The target is a DUF3263 domain-containing protein from an Acidimicrobiaceae bacterium, and the sequence may cover just one domain. The site is mostly helical, with a short loop, and mixes aromatic, aliphatic and charged side chains.

Target sequence: MGRLTGHTRCVALSKMEMSLIEFERTWWADDQPKDSAIADQFSLTTAEYYEQLHALIDSDEALEHDPLVVRRLRRMRDRRRRERFGEIADSSGS

The binder is a 118-residue nanobody, which starts as: QVKLEESGGGLVQAGGSLRLSCAASGRISSTDPMGWFRQTPGKERELVAAIIIGTGITHYADSVKGRFTISRDNAKSTVYLQMNSLKPEDTAVYYCAAVIGMRGDRYWGPGTQVTVSS

The two are predicted to dock like this:
């Protein structure tokens, strides 16, 4: 009951977090390389961006905000992890 | 590897219609965006239309809204651009594009010429 005071900041996505989701929804519509667009819009390095994005898409708040984009991003992340894992296993055999 | 192959370009009179097709070979997920860009000599390539199949998200350039429709055949890895009410300003090389994965590796087809005569 009193623990629900987290509703103030932790319940809602920040403006930055909403901007990350909106960027992921629309970036592919431009002919600009993604890394360049990230630097231009967020002033983040690629590594900083993906650290924040990966944490964001695991949150329930992000899923509620844009379930289609968030589920798409989760699927892309899971596919990349499987590909990297399988590639490492094959290489160790050679 | 993803390979993209366009077809359906050609010469058409103003007011006419064309349907472009883009066949993808290789692994493309329903979450990977596909679409069409176009380029005239001396200008930058510009988006025409794009679609993400699994979400139904589409995007159109303002200059083609209401005239062009992007779609995909769910049974095939093929994306279509129906181009109606064509204008001479639509004359360009049309390129199919796909964006693969979260990092957004972009692949292009070789392009197909569309020429609209007045």
């Amino acid at each position: 009951m009193g623990r629900l005071t987290g509703h103030t900041r932790c319940v809602a996505l920040s403006k930055m977090e909403m901007s990350l989701i909106e960027f992921e929804r629309t970036w592919w519509a431009d002919d600009q390389p993604k890394d360049s667009a990230i630097a231009d819009q967020f002033s983040l390095t690629t590594a900083e961006y993906y650290e924040q994005l990966h944490a964001l898409i695991d949150s329930d708040e992000a899923l509620e905000h844009d379930p289609l984009v968030v589920r798409r991003l989760r699927r892309m992340r899971d596919r990349r992890r499987r590909e990297r894992f399988g590639e490492i296993a094959d290489s160790s055999g050679s | 590897q993803v390979k993209l192959e366009e077809s359906g370009g050609g010469l058409v009179q103003a007011g006419g219609s064309l349907r472009l097709s883009c066949a993808a070979s290789g692994r493309i997920s329903s979450t990977d965006p596909m679409g069409w860009f176009r380029q005239t000599p001396g200008k930058e390539r510009e988006l025409v239309a794009a679609i993400i199949i699994g979400t139904g998200i589409t995007h159109y350039a303002d200059s083609v809204k209401g005239r062009f429709t992007i779609s995909r055949d769910n049974a095939k890895s093929t994306v279509y651009l129906q181009m109606n009410s064509l204008k001479p300003e639509d004359t360009a090389v049309y390129y199919c594009a796909a964006v693969i994965g979260m990092r957004g590796d972009r692949y292009w087809g070789p392009g197909t010429q569309v020429t609209v005569s007045s």

Numbering runs sequentially along each chain, without an antibody numbering scheme. All structures and binding changes here are computed, not measured in the lab.

At the start, the binder's CDR3 reaches the target's W27 and a patch around H54, L73 and M76. CDR1 faces target arginines R72, R75 and R79, and residues from CDR1 and CDR2 meet target W28. The starting design is the first lead.

## Trial 1: I57M + R103N

Binder I57, in CDR2, grazes target R25. Binder R103, in CDR3, rests against target Y50, near the like-charged R80. Does I57M + R103N hurt binding?

Yes, it is predicted to hurt, and the variant cannot be placed reliably. Asparagine removes a possible charge repulsion but may be too short to cover Y50. Either mutation could be responsible.

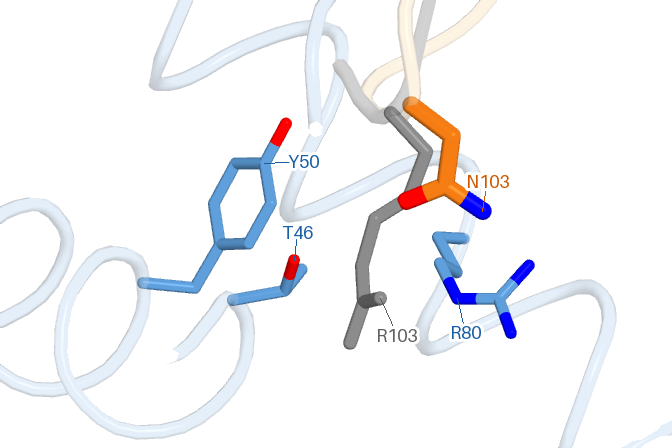
R103N beside target T46, Y50 and R80, with the old side chain gray, the new one orange and target residues blue. Dashes in these pictures mark polar contacts in a single prediction; the text goes by what most predictions agree on, which may be fewer bonds.

## Trial 2: I100T + M102I

In the binder's CDR3, I100 brushes target R79. M102 lies against target Y50, L53, H54, L73, M76 and R77, its backbone hydrogen-bonded to K34 and Y50. Is I100T + M102I likely to harm the interaction?

No, it should actually help, and this variant becomes the current lead. T100 hydrogen-bonds to R79. I102 keeps the K34 bond and most of the patch, giving up Y50 and L53 while adding R80. Binder D32 also switches its salt bridge from target R79 to R72. A hydroxyl beside arginine and a less flexible hydrophobic anchor are both plausible gains, but their effects cannot be separated.

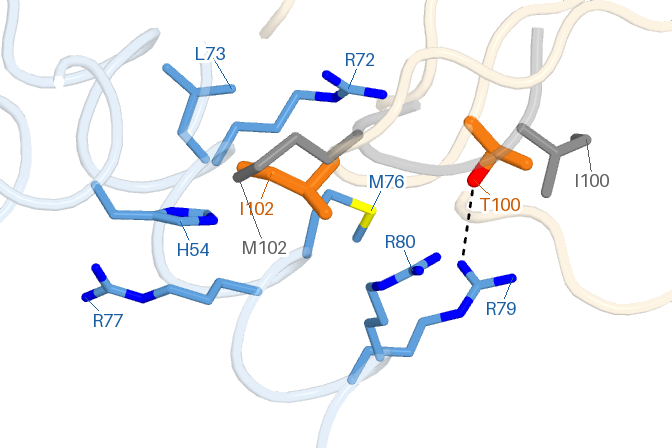
M102I and I100T among target H54, R72, L73, M76, R77, R79 and R80.

## Trial 3: R103L

Binder R103 now leans on both Y50 and R80 of the target, despite sharing R80's positive charge. Would R103L make the binder better?

Probably not; predicted binding is far worse, with no dependable pose. This single mutation suggests that arginine's long reach or polar tip is worth more than relief from the nearby charge.

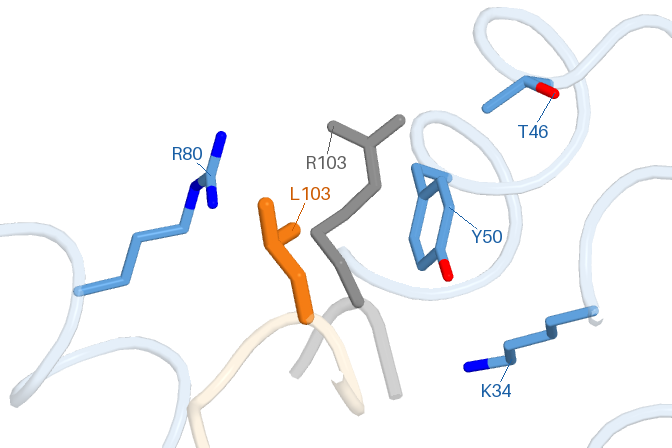
R103L laid onto the earlier design's pose, near target K34, T46, Y50 and R80.

## Trial 4: I28R + P33L

In CDR1, binder I28 has no consistent target contact, while P33 sits against target W28 and R72. Is I28R + P33L an upgrade?

No, it is a predicted downgrade, and the binding arrangement becomes uncertain. Leucine may fit poorly against W28, or the added positive charge may be unwelcome in a loop facing target arginines.

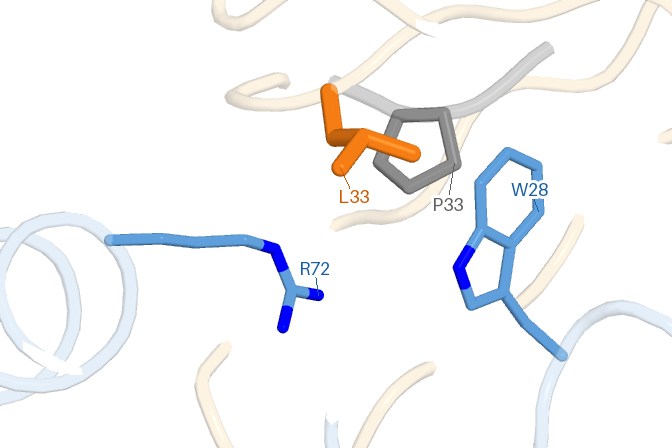
P33L beside target W28 and R72.

## Trial 5: I52L

Binder I52, in CDR2, contacts target R25 and W28. Does I52L give a better, worse or equivalent binder?

A much worse one is predicted, with no convincing placement on the target. Leucine is the same size as isoleucine but branches farther from the backbone, so shape probably matters here beyond hydrophobicity alone.

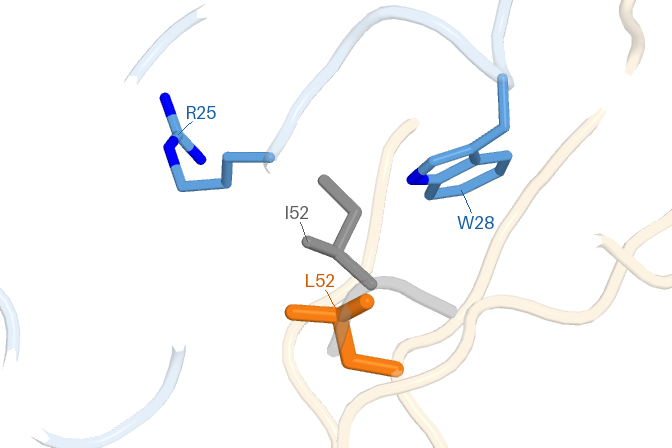
I52L laid onto the earlier design's pose, beside target R25 and W28.

## Trial 6: P33Y + I102L

Binder P33 touches target W28 and R72, while I102 nestles among target H54, L73, M76, R77 and R80 and bonds to K34 through its backbone. Does P33Y + I102L gain or lose affinity?

It is predicted to lose a great deal, and no reliable pose emerges. Tyrosine could crowd W28, or leucine could suit the hydrophobic patch less well than isoleucine.

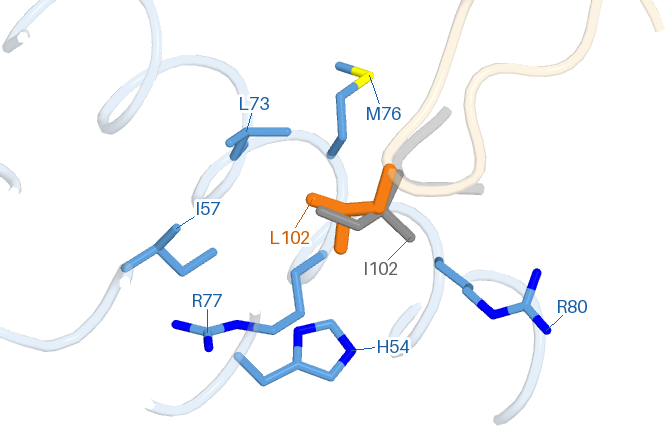
I102L laid onto the earlier design's pose, among target H54, I57, L73, M76, R77 and R80.

## Trial 7: A50I + R103V

Binder A50, in CDR2, sits against target W28, and binder R103 lies along target Y50 and R80. Does A50I + R103V hurt binding?

Yes, badly, according to the prediction, which leaves the pose unresolved. Valine probably lacks arginine's reach, as leucine may have. Isoleucine could also overfill the space beside W28.

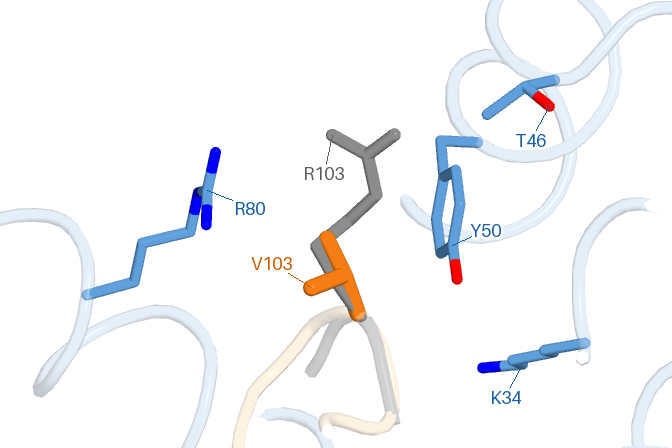
R103V laid onto the earlier design's pose, near target K34, T46, Y50 and R80.

## Trial 8: S29W + G104N

Binder S29, in CDR1, skims target R75, and G104, in CDR3, lightly touches target W27 and K34. Is S29W + G104N likely to weaken the interaction?

Yes, a large loss is expected, and the variant has no trustworthy placement. Both mutations enlarge small residues. Light contact need not mean spare room, and glycine may allow a backbone turn that CDR3 needs.

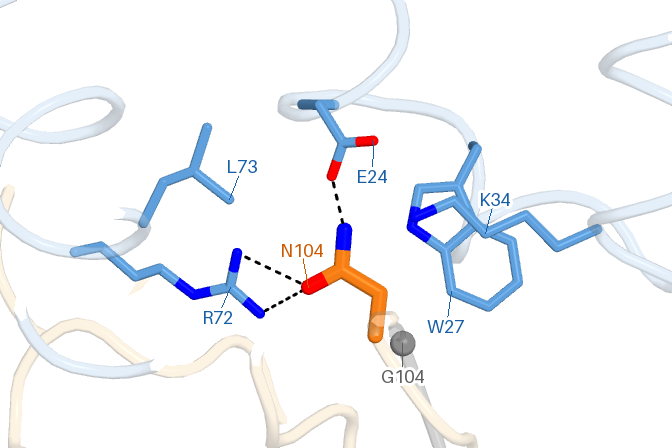
G104N near target E24, W27, K34, R72 and L73.

## Trial 9: V99T + D105E

In CDR3, binder V99 contacts target W27 and W28, with a backbone hydrogen bond to R72. D105 makes no lasting target contact. Would V99T + D105E improve the binder?

Probably, yes: predicted binding improves, and this becomes the current lead. T99 retains only W27, and E105 still has no steady partner. In CDR1, S29 gains a hydrogen bond to target R79, T31 shifts its bonding from target R75 to R72, and D32 loses its salt bridge. The mutated residues' own contacts do not explain the gain; an indirect adjustment of the loops might.

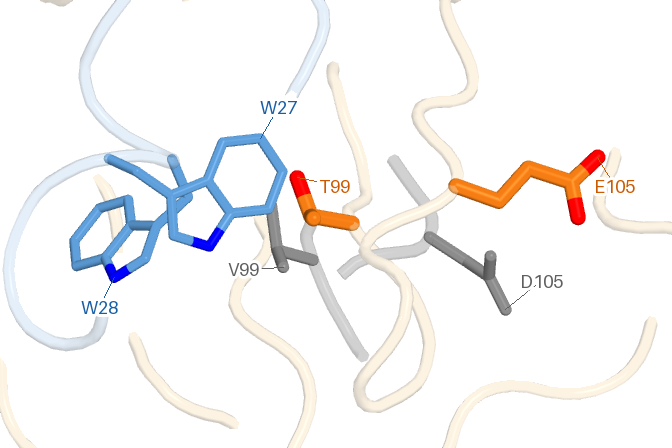
V99T and D105E, shown with target W27 and W28.

## Trial 10: P33I

In the current lead, binder P33 rests on target W28. Is P33I an upgrade?

Yes, a predicted upgrade, and it takes over as the current lead. I33 stays on W28, while neighboring D32 regains its salt bridge to target R72 as T31 lets go of that residue. Binder S29 now bonds to target R79 through its backbone. Isoleucine may fit the tryptophan better or let CDR1 resettle. Leucine and tyrosine came with other mutations in an earlier lead, so their losses never ruled out changing this position.

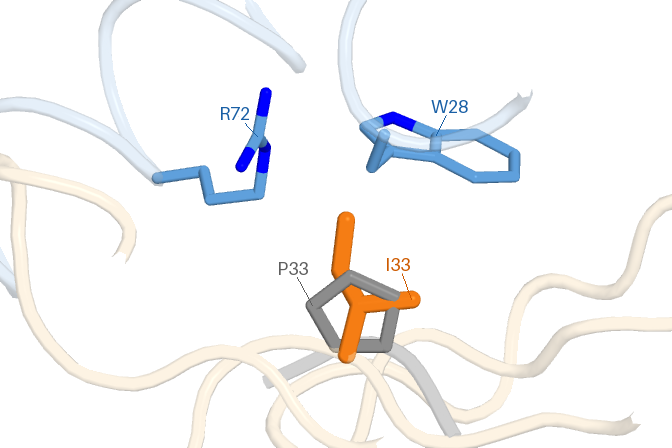
P33I beside target W28 and R72.

## Trial 11: T99N + I102M

Binder T99 touches target W27. I102 lies against target L53, H54, L73, M76 and R77, with its backbone bonded to K34. Is T99N + I102M better, worse or equivalent?

It is far worse in the prediction, and the pose shifts. N99 only grazes W27 and W28, M102 loses L53, and CDR1 loses its S29 bond to target R79 and D32 bridge to target R72. Valine and threonine both branch next to the backbone, a shape that position 99 may need, though the return to methionine could also contribute.

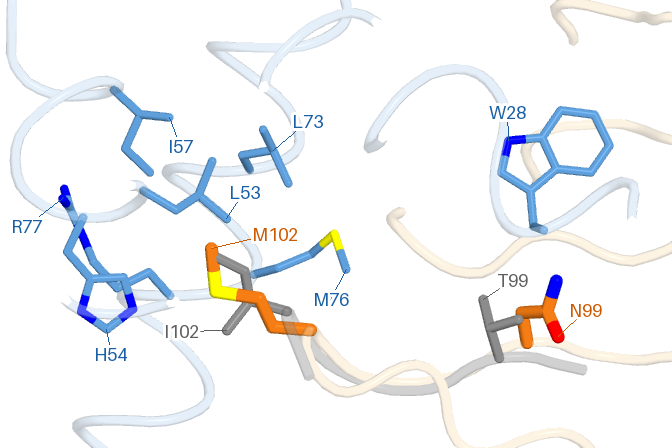
I102M and T99N with target W28, L53, H54, I57, L73, M76 and R77.

## Trial 12: G101S

Binder G101, in CDR3, just reaches target M76. Does G101S gain or lose affinity?

It loses predicted affinity. Serine makes only glancing contact with M76 and R80, which does not explain the loss. Glycine's flexibility may help seat the neighboring I102.

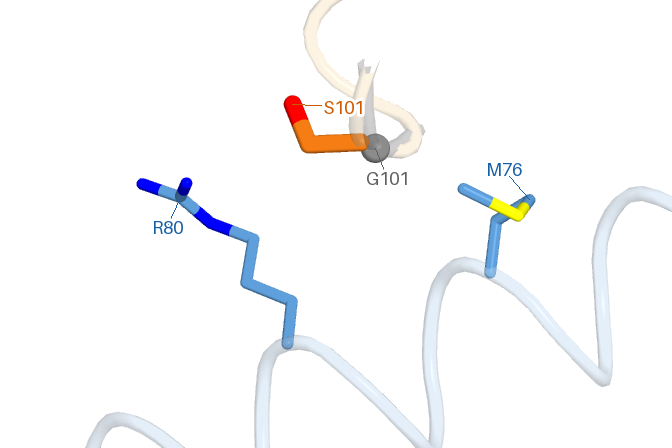
G101S beside target M76 and R80.

## Trial 13: A50M + R103M

Binder A50 meets target W28. Binder R103 contacts target Y50 and R80, with a backbone hydrogen bond to Y50. Does A50M + R103M hurt binding?

Yes, predicted binding falls sharply, and the binder changes position. The methionines keep the same neighbors, but the Y50 hydrogen bond disappears, as do the CDR1 links from S29 to target R79 and D32 to target R72. Extra bulk against W28 may displace the binder, or length alone may be unable to replace arginine.

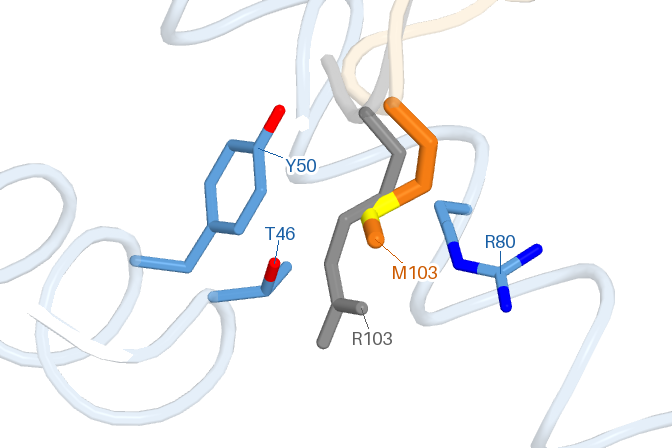
R103M near target T46, Y50 and R80.

## Trial 14: S29Y + I102S

Binder S29 touches target D90 and bonds to R79 through its backbone, while I102 occupies the patch around target L73 and M76. Is S29Y + I102S likely to harm the interaction?

Yes, the computed loss is large. Y29 lies against R79 without the hydrogen bond, S102 leaves the patch and bonds to target R80, and binder D32 loses its salt bridge. One polar bond probably cannot repay the lost hydrophobic contact, although tyrosine may share the blame.

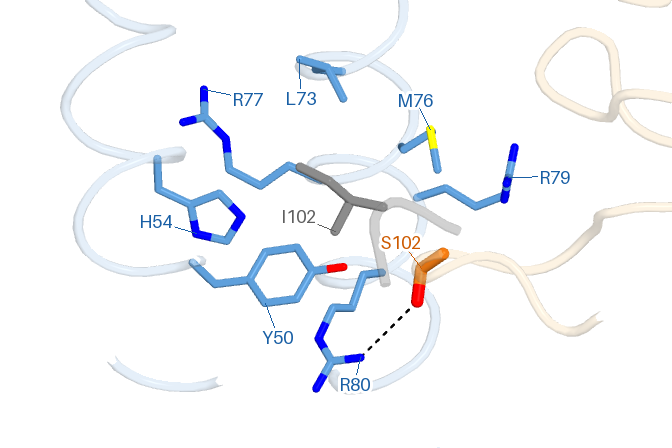
I102S with target Y50, H54, L73, M76, R77, R79 and R80.

## Trial 15: S30R + A50S

Binder S30, in CDR1, brushes target M76, R79 and E83, and binder A50 adjoins target W28. Would S30R + A50S make the binder better?

Probably not; the prediction is much worse and gives no secure pose. Arginine could be repelled by R79, or serine's hydroxyl could be poorly accommodated against the tryptophan.

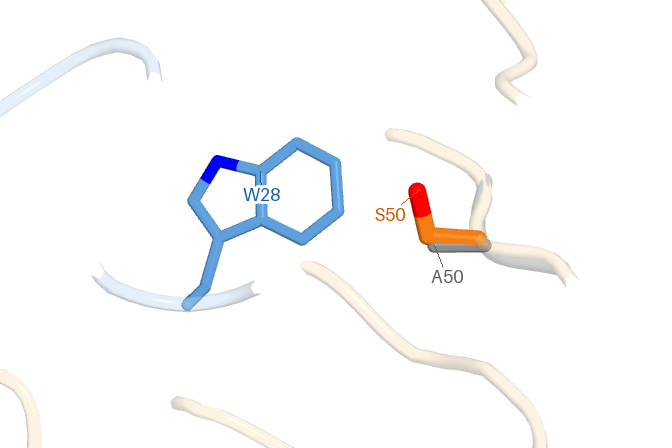
A50S laid onto the earlier design's pose, beside target W28.

## Trial 16: T31I + R106L

Binder T31, in CDR1, grazes target M76. R106, in CDR3, lies against target W28 and hydrogen-bonds to the backbone of W28 and D30. Is T31I + R106L an upgrade?

No, it is a steep predicted downgrade, with the placement left uncertain. Leucine's side chain cannot donate those hydrogen bonds, a likely cost, although T31I may matter too.

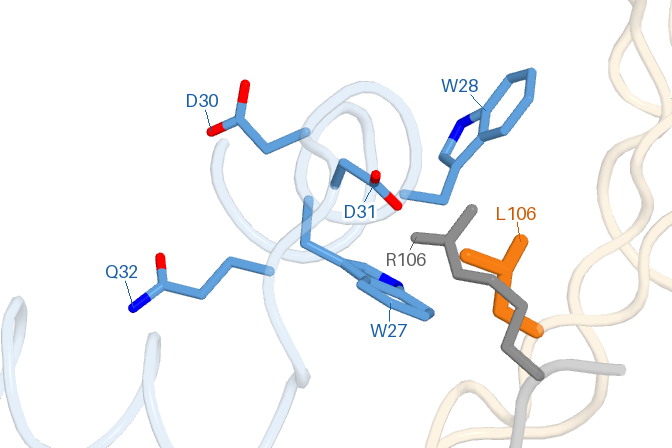
R106L near target W27, W28, D30, D31 and Q32.

## What this target wants

The best design overall comes from trial 10 and carries P33I + V99T + I100T + M102I + D105E. Its predicted binding is far better than the start's, and its modelled interface is moderately confident.

Final sequence: QVKLEESGGGLVQAGGSLRLSCAASGRISSTDIMGWFRQTPGKERELVAAIIIGTGITHYADSVKGRFTISRDNAKSTVYLQMNSLKPEDTAVYYCAATTGIRGERYWGPGTQVTVSS

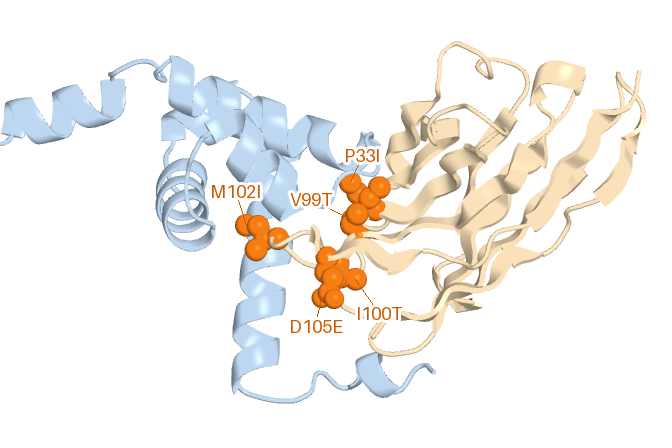
The final complex, with the target pale blue, the binder pale orange and side chains that differ from the start as orange spheres.

The predictions favor close-fitting hydrophobic residues in two places. Binder I33 and the small A50 meet target W28, while I102 covers the patch formed by target L53, H54, L73, M76 and R77. Branched side chains also appear to suit binder position 52, with isoleucine beside target R72, and position 99, with threonine on target W27.

Around these, the modelled interface relies on polar partners. Binder D32, R27 and R45 form salt bridges with target R72, E83 and D31 respectively, and R106 bonds to the target backbone. Binder R103 is favored against target Y50 despite the like charge of R80.

The clearest things to avoid, each predicted to hurt on its own, are leucine at binder position 52 or 103 and serine in place of G101. Paired mutations also suggest caution about bulk at 29, 50 or 104, added positive charge in CDR1, a small polar residue at 102 and the removal of R106.